# Mutating a nanobody against PqqD

The target is coenzyme PQQ synthesis protein D (PqqD) from Bacillaceae: MKMLSVDKLSMETTIVQSPGNIISDMDGETVMISIDNGKYYNLGTIGGHIWKSIKIPITINKLISKLTSEFDVEISECQQEVIPFLEQLLNENIIKIEKGL

The starting binder is a nanobody (VHH): EVQLVESGGGLVQAGGSLRLFCAASGFPFRNYIFAWLRQAPGKRREWVADISIGGSTNYADSVKDRFTISRDNAKNTVSLQMNSLKPEDTAIYFCARVLGIIVTDGGEPVLSARYWGQGTQVTVSS

Folding the sequences together gives this model.
Amino acid sequence: MKMLSVDKLSMETTIVQSPGNIISDMDGETVMISIDNGKYYNLGTIGGHIWKSIKIPITINKLISKLTSEFDVEISECQQEVIPFLEQLLNENIIKIEKGL
Amino acid sequence: EVQLVESGGGLVQAGGSLRLFCAASGFPFRNYIFAWLRQAPGKRREWVADISIGGSTNYADSVKDRFTISRDNAKNTVSLQMNSLKPEDTAIYFCARVLGIIVTDGGEPVLSARYWGQGTQVTVSS
């Protein structure tokens, strides 16, 4: 199991999908193929909802609020699970940080 | 409260079998991927097997064709059937709840897991 640094994302950070990935819904799981990375990703159900929610730029705090509402989970549990997941996706360049003005 | 409780470990002779169970509570079980990990004395925790929401399975090469992961959404349980056990299978086995996985070309998956149980000891004697 590989752990990545958590210090690079904050609740005010805006994130969005990177283009060019192939998406398929397989039995309620979101499956993604990145030709550029040569990798397959199974985002699961919750990861798939995250992916769909970041089609348009969104801050991490708004994403967390949306997920806690949809899945009836506590905010702290959501933060502890979701932030490392987003950092993995960022390190794979399949999501990106959106710079504001 | 998220809880994962492993059971079914014990002492077994080489060539024997054990079945591990993972009882999950406090979350919507059917929304998650699950994995079994193990940690032998003095070694890093290693991935053993995982099972997707739709039931697709993956196994480490060292356990392939000997171990079977399964899930029961009605009972909120994950199981690991371990056959033809070897002394090198001796480890503490952990059940992990996984949000998503990155599967590389034929390599060990990268798991984003924040919740696992306290583990169950499996000891295989020669």
């Amino acid at each position: 199991m590989k752990m990545l640094s958590v210090d690079k994302l904050s609740m005010e950070t805006t994130i969005v999908q990177s283009p060019g990935n192939i998406i398929s819904d397989m039995d309620g799981e979101t499956v993604m193929i990145s030709i550029d990375n040569g990798k397959y990703y199974n985002l699961g159900t919750i990861g798939g909802h995250i992916w769909k929610s970041i089609k348009i730029p969104i801050t991490i705090n708004k994403l967390i609020s949306k997920l806690t509402s949809e899945f009836d989970v506590e905010i702290s549990e959501c933060q502890q699970e979701v932030i490392p997941f987003l950092e993995q996706l960022l390190n794979e360049n399949i999501i990106k940080i959106e710079k504001g003005l | 409260e998220v809880q994962l409780v492993e059971s079914g470990g014990g002492l077994v002779q080489a060539g024997g079998s054990l079945r591990l169970f993972c009882a999950a509570s406090g979350f919507p079980f059917r929304n998650y991927i699950f994995a079994w990990l193990r940690q032998a004395p003095g070694k890093r925790r290693e991935w053993v097997a995982d099972i997707s929401i739709g039931g697709s399975t993956n196994y480490a090469d060292s356990v392939k064709d000997r171990f079977t992961i399964s899930r029961d959404n009605a009972k909120n349980t994950v199981s690991l059937q371990m056959n033809s056990l070897k002394p090198e299978d001796t480890a503490i086995y952990f059940c992990a709840r996984v949000l998503g996985i990155i599967v590389t070309d034929g390599g060990e998956p990268v798991l984003s897991a924040r919740y696992w149980g306290q583990g169950t000891q499996v000891t295989v004697s020669s």

The target site spans strands, including Glu29 and Tyr40 to Gly44, and helices bearing hydrophobic Ile46 and Phe85, polar Gln88, and acidic Glu77 and Glu81. Numbering runs sequentially along each chain and follows no antibody scheme.

All structures and binding outcomes here are computer predictions, not measurements. Each variant is built on and compared with the current lead, initially the starting nanobody.

## Ile102Thr

Ile102 sits in CDR3, and its contacts are unknown because the starting nanobody cannot be placed reliably on the target. If you make Ile102Thr, predicted binding goes down. Threonine offers less hydrophobic surface, but with placement still uncertain, that explanation is a guess.

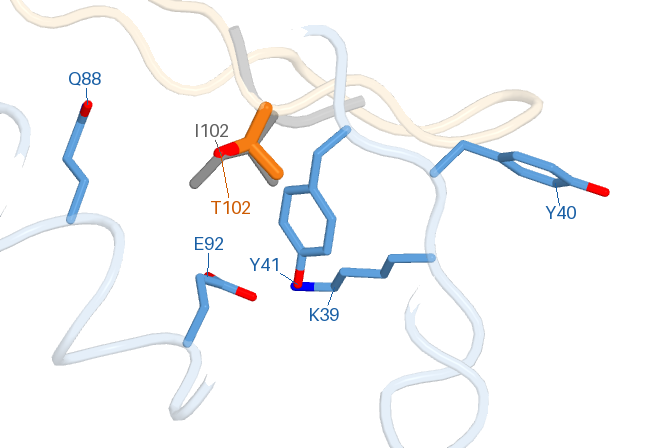
Ile102Thr, with the old side chain in gray, the new in orange, and target residues including Lys39, Tyr41 and Gln88 in blue. These views use one predicted model apiece and draw its polar contacts as dashes; some don't hold up in repeat predictions, and the text doesn't count them.

## Ser52Val + Ile53Thr + Gly100Asp + Tyr115Lys

These mutations swap polar and hydrophobic character in CDR2 and add charges to CDR3. Under them, predicted affinity moves downward. No dependable binding arrangement emerges, and no single mutation can be blamed.

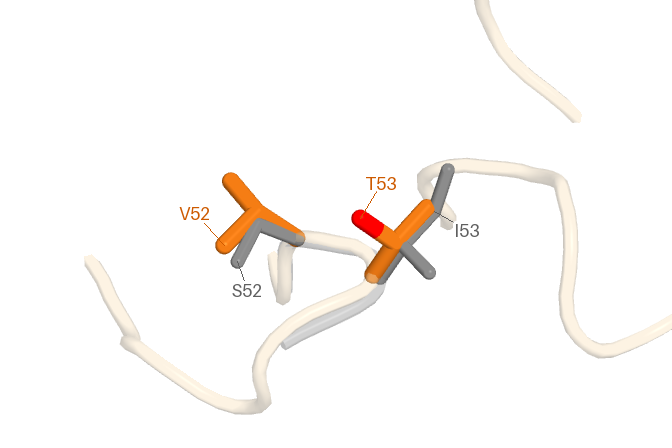
Ser52Val and Ile53Thr, with the old binder overlaid on the new pose and no target residue near enough to draw.

## Tyr32Met + Ile33Leu

In CDR1, an aromatic ring becomes a flexible chain and isoleucine becomes its isomer. Judged against the current lead, this variant's predicted hold is neither firmer nor looser. Its placement remains unresolved, and the pair is not kept.

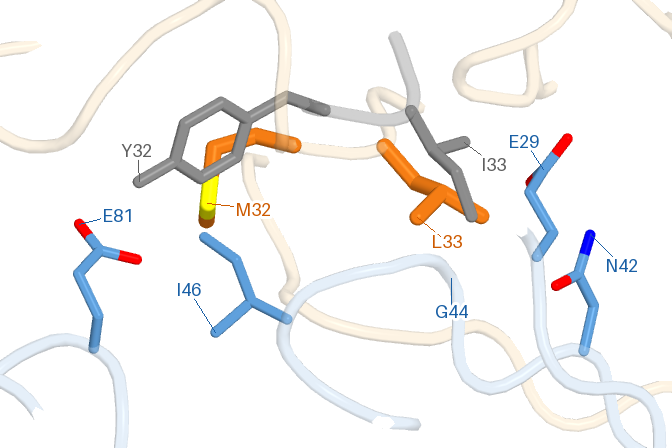
Tyr32Met and Ile33Leu near target Asn42, Gly44 and Ile46.

## Ser52Asn

This CDR2 mutation replaces a small hydroxyl with a larger amide. When it comes to Ser52Asn, modelled binding gets worse. There are no trustworthy contacts to explain why.

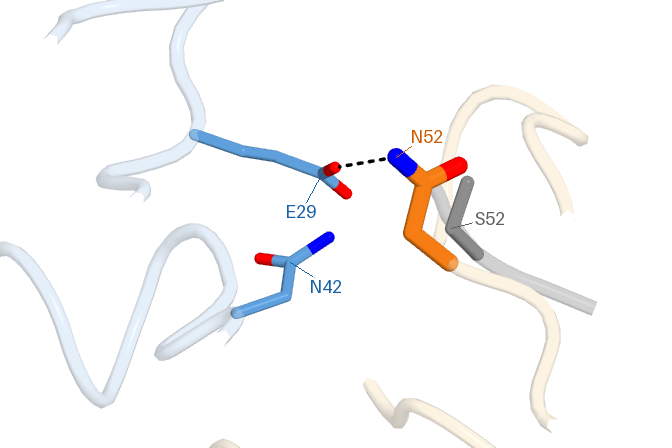
Ser52Asn beside target Glu29 and Asn42.

## Gly100Glu + Arg114Lys

In CDR3, glycine gains an acidic side chain and one positive residue replaces another. If you make both mutations, computed binding goes down. The loop may miss glycine's flexibility, though the structure is too uncertain to tell.

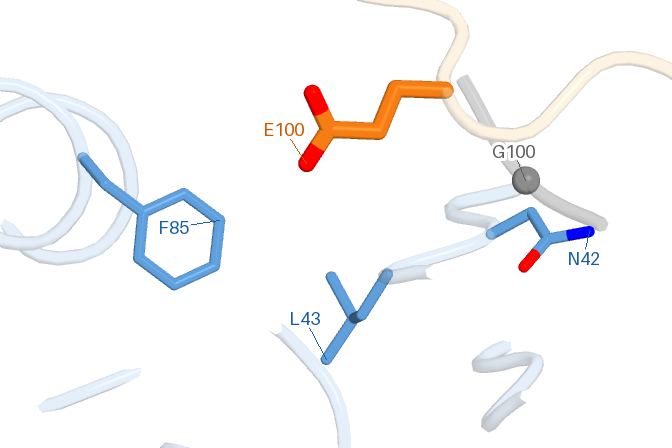
Gly100Glu near target Asn42, Leu43 and Phe85, with the old binder overlaid on the new pose.

## Ser52Tyr + Gly54Ser

Both mutations enlarge small CDR2 residues. Under this pair, expected affinity moves downward. The nanobody still has no settled position, so the cause is unknown.

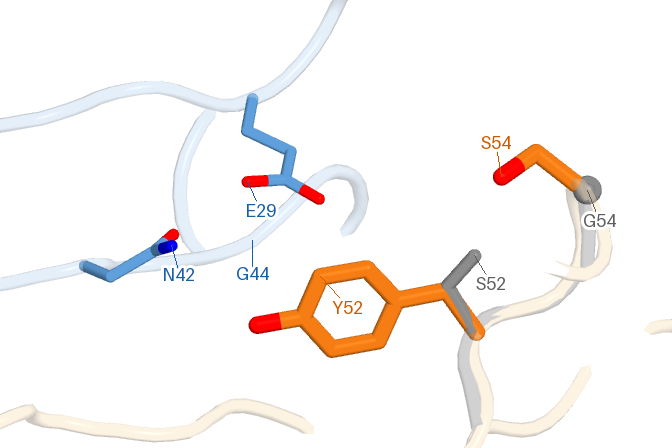
Ser52Tyr and Gly54Ser near target Glu29, Asn42 and Gly44, with the old binder superposed on the new pose.

## Leu99Arg + Ser112Ile

CDR3 trades a hydrophobic residue for a charged one, and a small polar residue for a hydrophobic one. Against the current lead, the variant's predicted hold is looser. Without a reliable interface, the reason stays open.

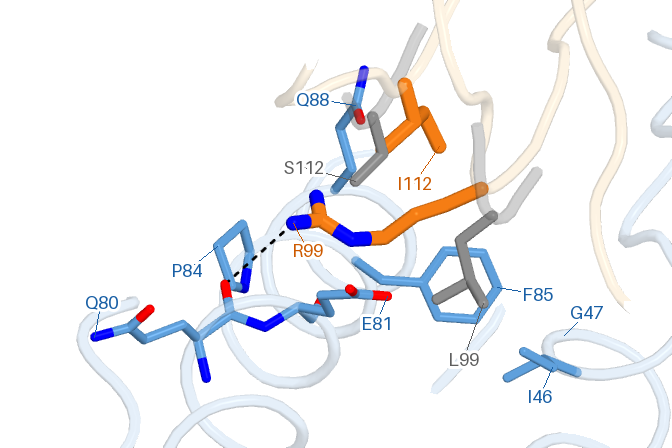
Leu99Arg and Ser112Ile with target Ile46, Glu81, Phe85 and Gln88.

## Ile33Gln + Ser52Asn + Gly100Asp + Tyr115Phe

This variant puts amides into CDR1 and CDR2, while CDR3 gains an acid and loses a hydroxyl. With this combination, modelled binding gets worse. Its contacts are unresolved, but Ser52Asn is unfavorable alone and may contribute.

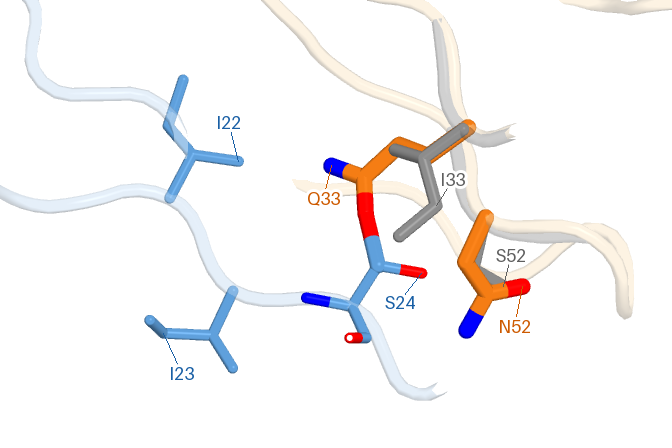
Ile33Gln and Ser52Asn near target Ile22, Ile23 and Ser24, with the old binder overlaid on the new pose.

## Ser52Glu + Gly54Ser + Leu99Gln + Ile102Val

Here CDR2 becomes more polar and CDR3 gives up hydrophobic surface. If you make these mutations, predicted binding goes down. No credible pose explains the loss, and the starting nanobody remains the current lead.

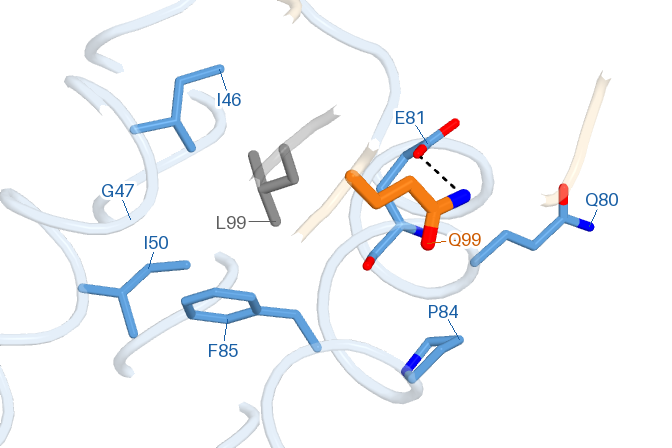
Leu99Gln among target Ile46, Glu81 and Phe85.

## Asn31Tyr + Ser112Gly

CDR1 gains an aromatic ring and CDR3 loses a side chain, at positions with no established contacts. Under this pair, predicted affinity moves sharply upward, and the variant becomes the current lead.

The complex is now well defined. Binder Tyr31 rests against target Ile46 and Phe71, and the backbone of binder Gly112 hydrogen-bonds to target Gln88. The ring plausibly covers a hydrophobic patch better than asparagine can, while glycine may help CDR3 settle. Neither mutation is tested alone, so the credit belongs to the pair.

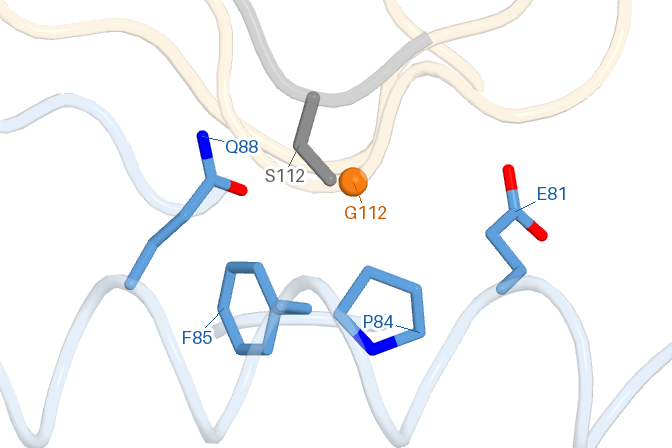
Ser112Gly near target Pro84, Phe85 and Gln88.

## Ile53Thr + Leu99Lys + Gly112Val + Arg114Met

In CDR2, Ile53 lies against target Glu29, Gly44 and Thr45, with its backbone bonded to that glutamate. In CDR3, Leu99 nestles among target Ile46, Glu81 and Phe85, Gly112 bonds to target Gln88, and Arg114 meets target Gln80 and Glu81. Judged against the current lead, the variant's predicted hold is far looser.

The defined pose disappears. Placing lysine's charge in Leu99's largely hydrophobic surroundings is a plausible cause, but the other mutations could also contribute.

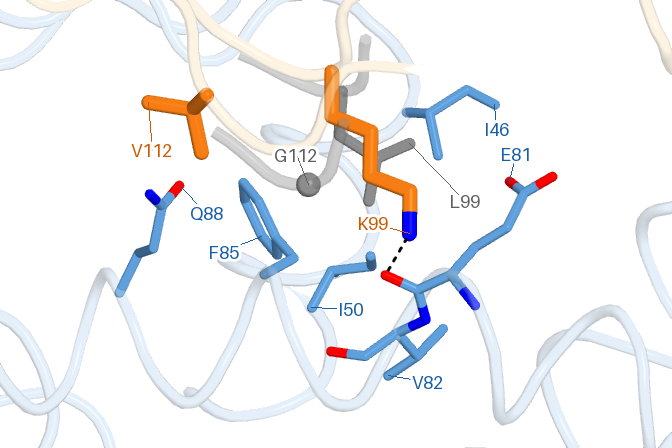
Leu99Lys and Gly112Val with target Ile46, Glu81, Phe85 and Gln88.

## Ile53Tyr + Val103Ala + Arg114Lys + Tyr115Arg

Besides revisiting Ile53 and Arg114, this variant alters CDR3's Val103, which touches target Tyr40 and pairs with its backbone, and Tyr115, which leans on target Glu77. When it comes to this set, computed binding gets much worse.

Again the nanobody cannot be placed reliably. Tyrosine may be too bulky at position 53, and alanine favors strand geometry less than valine does, but neither effect is isolated.

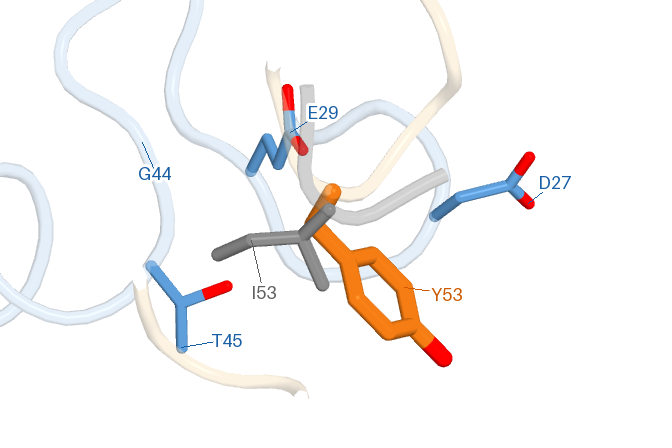
Ile53Tyr near target Asp27, Glu29, Gly44 and Thr45.

## Gly54Gln + Val103Thr + Asp105Pro + Gly112Val

Gly54 in CDR2 bonds through its backbone to target Glu29. In CDR3, Val103 pairs with target Tyr40, Asp105 has no lasting partner, and Gly112 bonds to target Gln88. If you make these mutations, predicted binding goes up, and all four enter the current lead.

Gln54 keeps the backbone bond, lies along target Glu29 and hydrogen-bonds to the backbone of target Asp27. Thr103 preserves the backbone pairing, while Pro105 takes over the packing against target Tyr40. Val112 gives up the bond to target Gln88 and meets target Phe85.

Elsewhere, binder Ile33 reaches target Asn42 and binder Ile102 reaches target Gln88, while binder Val110 and Leu111 lose their contacts with that helix. Added hydrogen bonding and better coverage of aromatic rings may outweigh the losses, though no single mutation can be credited. Valine at 112 is evidently acceptable in this company.

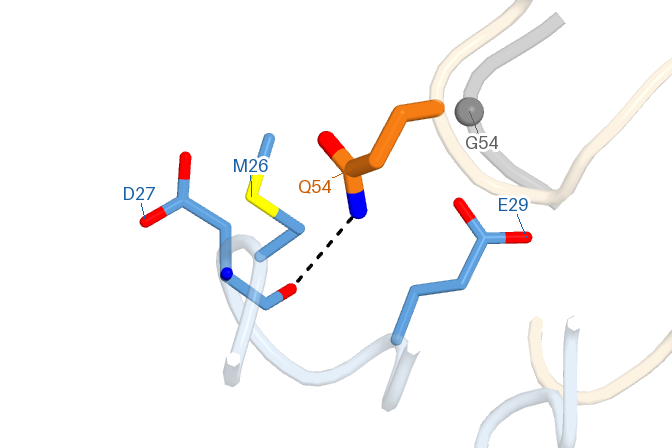
Gly54Gln beside target Met26, Asp27 and Glu29.

## Gly106Asp

Gly106 follows the new proline in CDR3 and makes no persistent target contact. Under Gly106Asp, predicted affinity moves downward.

The aspartate finds no partner either, although binder Thr104 now touches target Lys39. These contacts do not explain the loss; perhaps the loop needs a backbone shape that glycine adopts more easily.

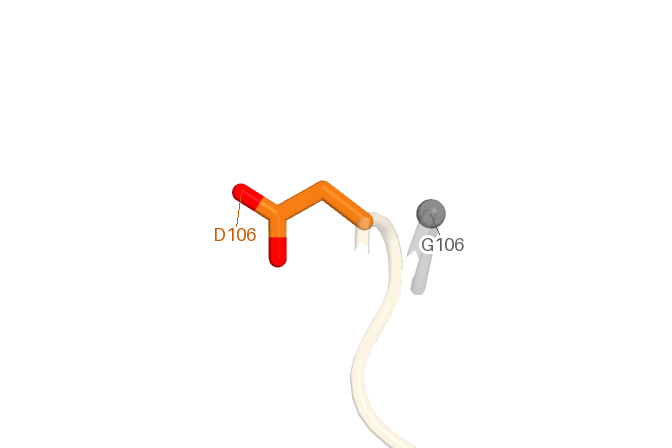
Gly106Asp, with no target residue close enough to draw.

## Pro28Thr

Pro28 in CDR1 only grazes target Phe71. Judged against the current lead, the Pro28Thr variant's modelled hold is firmer, and the mutation is carried forward.

Thr28 just brushes target Asp72, and binder Tyr31 loses a contact with target Thr45. Neither change readily accounts for the gain. Releasing proline's backbone constraint may let CDR1 sit more comfortably.

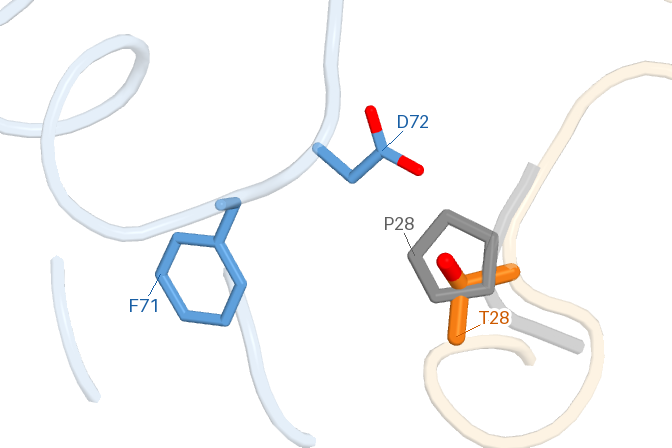
Pro28Thr near target Phe71 and Asp72.

## Ile102Trp

Ile102 in CDR3 lies against target Lys39, Tyr41 and Gln88. When it comes to Ile102Trp, predicted binding stays about where it was, and isoleucine is retained.

Tryptophan contacts target Tyr41, Leu43, Phe85 and Leu89 and hydrogen-bonds to target Gln88. The cost of fitting the large ring, or of leaving target Lys39, may offset that wider reach.

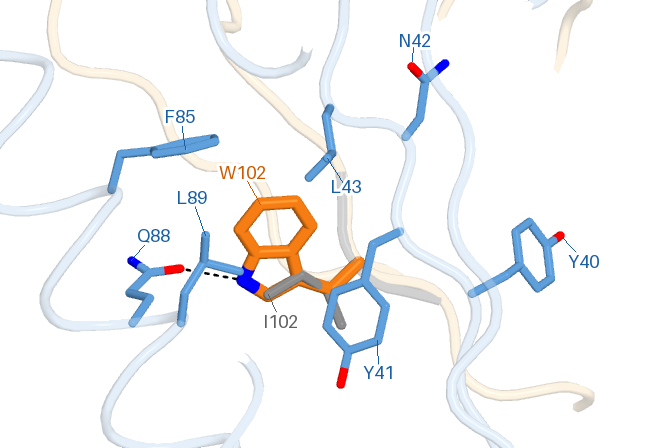
Ile102Trp among target Tyr41, Leu43, Phe85, Gln88 and Leu89.

## Arg30Ser

Arg30 in CDR1 makes only glancing contact with target Thr45. If you make Arg30Ser, expected binding stays put, and the current lead is unchanged. Serine has no stable partner, suggesting that this peripheral side chain contributes little.

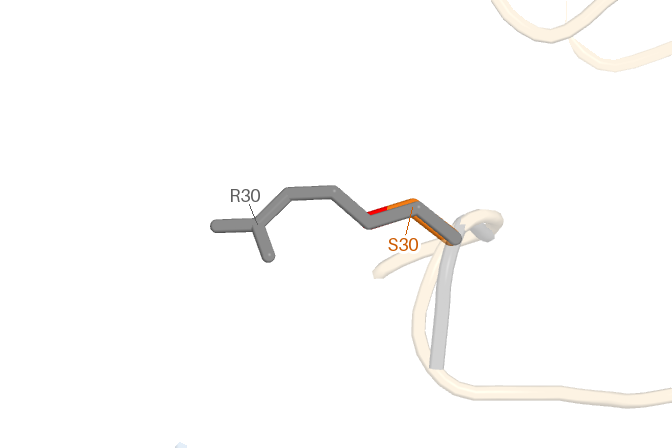
Arg30Ser, with no target residue within drawing range.

## Val110Leu

Val110 in CDR3 has no regular target contact in the current lead. Under Val110Leu, computed affinity does not move appreciably, so valine stays. Leucine reaches target Gln88, but binder Pro105 loses its contact with target Tyr40, and the two effects may cancel.

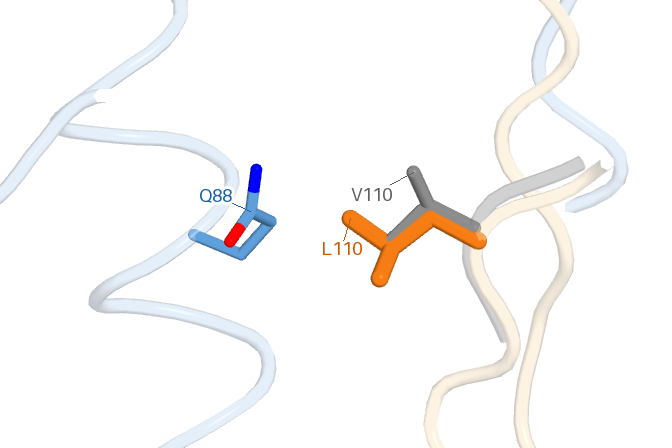
Val110Leu beside target Gln88.

## Ser52Phe + Ile101Thr

Ser52 in CDR2 hydrogen-bonds to target Glu29, and Ile101 in CDR3 pairs backbone to backbone with target Asn42. Against the current lead, this variant's predicted hold is neither firmer nor looser, and it is not kept.

Phe52 loses the hydrogen bond and only skims target Glu29 and Asn42, while binder Tyr31 regains target Thr45. Thr101 keeps the pairing, probably because it relies on main-chain atoms and threonine also suits strands. The mutations could each be neutral or could offset one another.

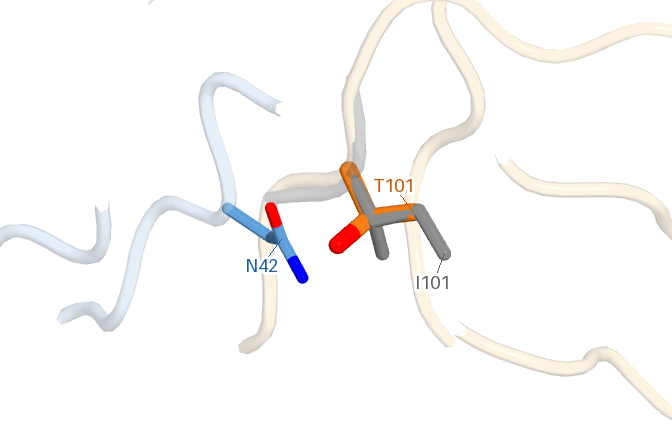
Ile101Thr beside target Asn42.

## The resulting design

The best design carries Pro28Thr + Asn31Tyr + Gly54Gln + Val103Thr + Asp105Pro + Ser112Val, with position 112 changed by way of glycine. It has a confidently modelled interface and is predicted to bind far better than the start.

Its sequence is: EVQLVESGGGLVQAGGSLRLFCAASGFTFRYYIFAWLRQAPGKRREWVADISIQGSTNYADSVKDRFTISRDNAKNTVSLQMNSLKPEDTAIYFCARVLGIITTPGGEPVLVARYWGQGTQVTVSS

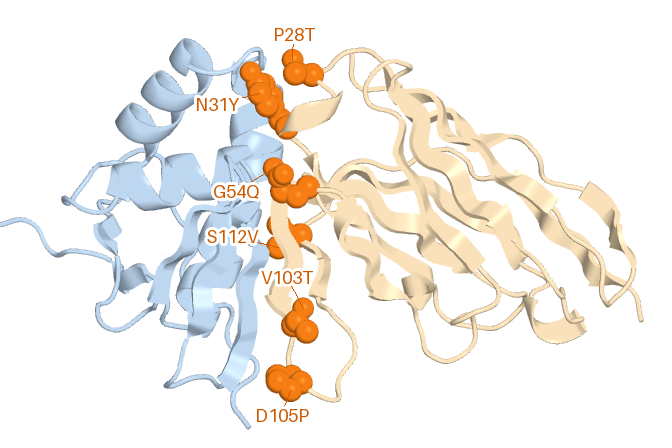
The final complex, with the target in pale blue, the binder in pale orange, and side chains that differ from the start as orange spheres.

## What PqqD wants from a binder

The predictions favor hydrophobic cover for target Ile46, Phe71 and Phe85, supplied by the binder's aromatic Tyr31 and Tyr32 and aliphatic Leu99 and Val112. Nearby, binder Arg97 forms salt bridges with target Glu77 and Glu81, although no variant tests it, and binder Arg114 and Tyr115 lie against the same helix.

Along the target's strand, they favor backbone pairing of binder positions 101 and 103 with target Asn42 and Tyr40, which the beta-branched residues tried there maintain. A sizeable hydrophobic side chain suits binder position 102, and Pro105 covers target Tyr40. Around target Glu29, the favored CDR2 has serine at 52, isoleucine at 53 and a glutamine at 54 that reaches the backbone of target Met26 and Asp27. At the binder's margins, threonine is preferred to proline at 28, and glycine to aspartate at 106.

The predictions argue against Ser52Asn and Ile102Thr, at least in the starting nanobody. They also discourage replacing Ile53, putting polar or charged residues at 99, or placing acids at 100, though that evidence comes only from combined mutations. Extra bulk at 102 or 110 brings new contacts without a predicted gain in binding.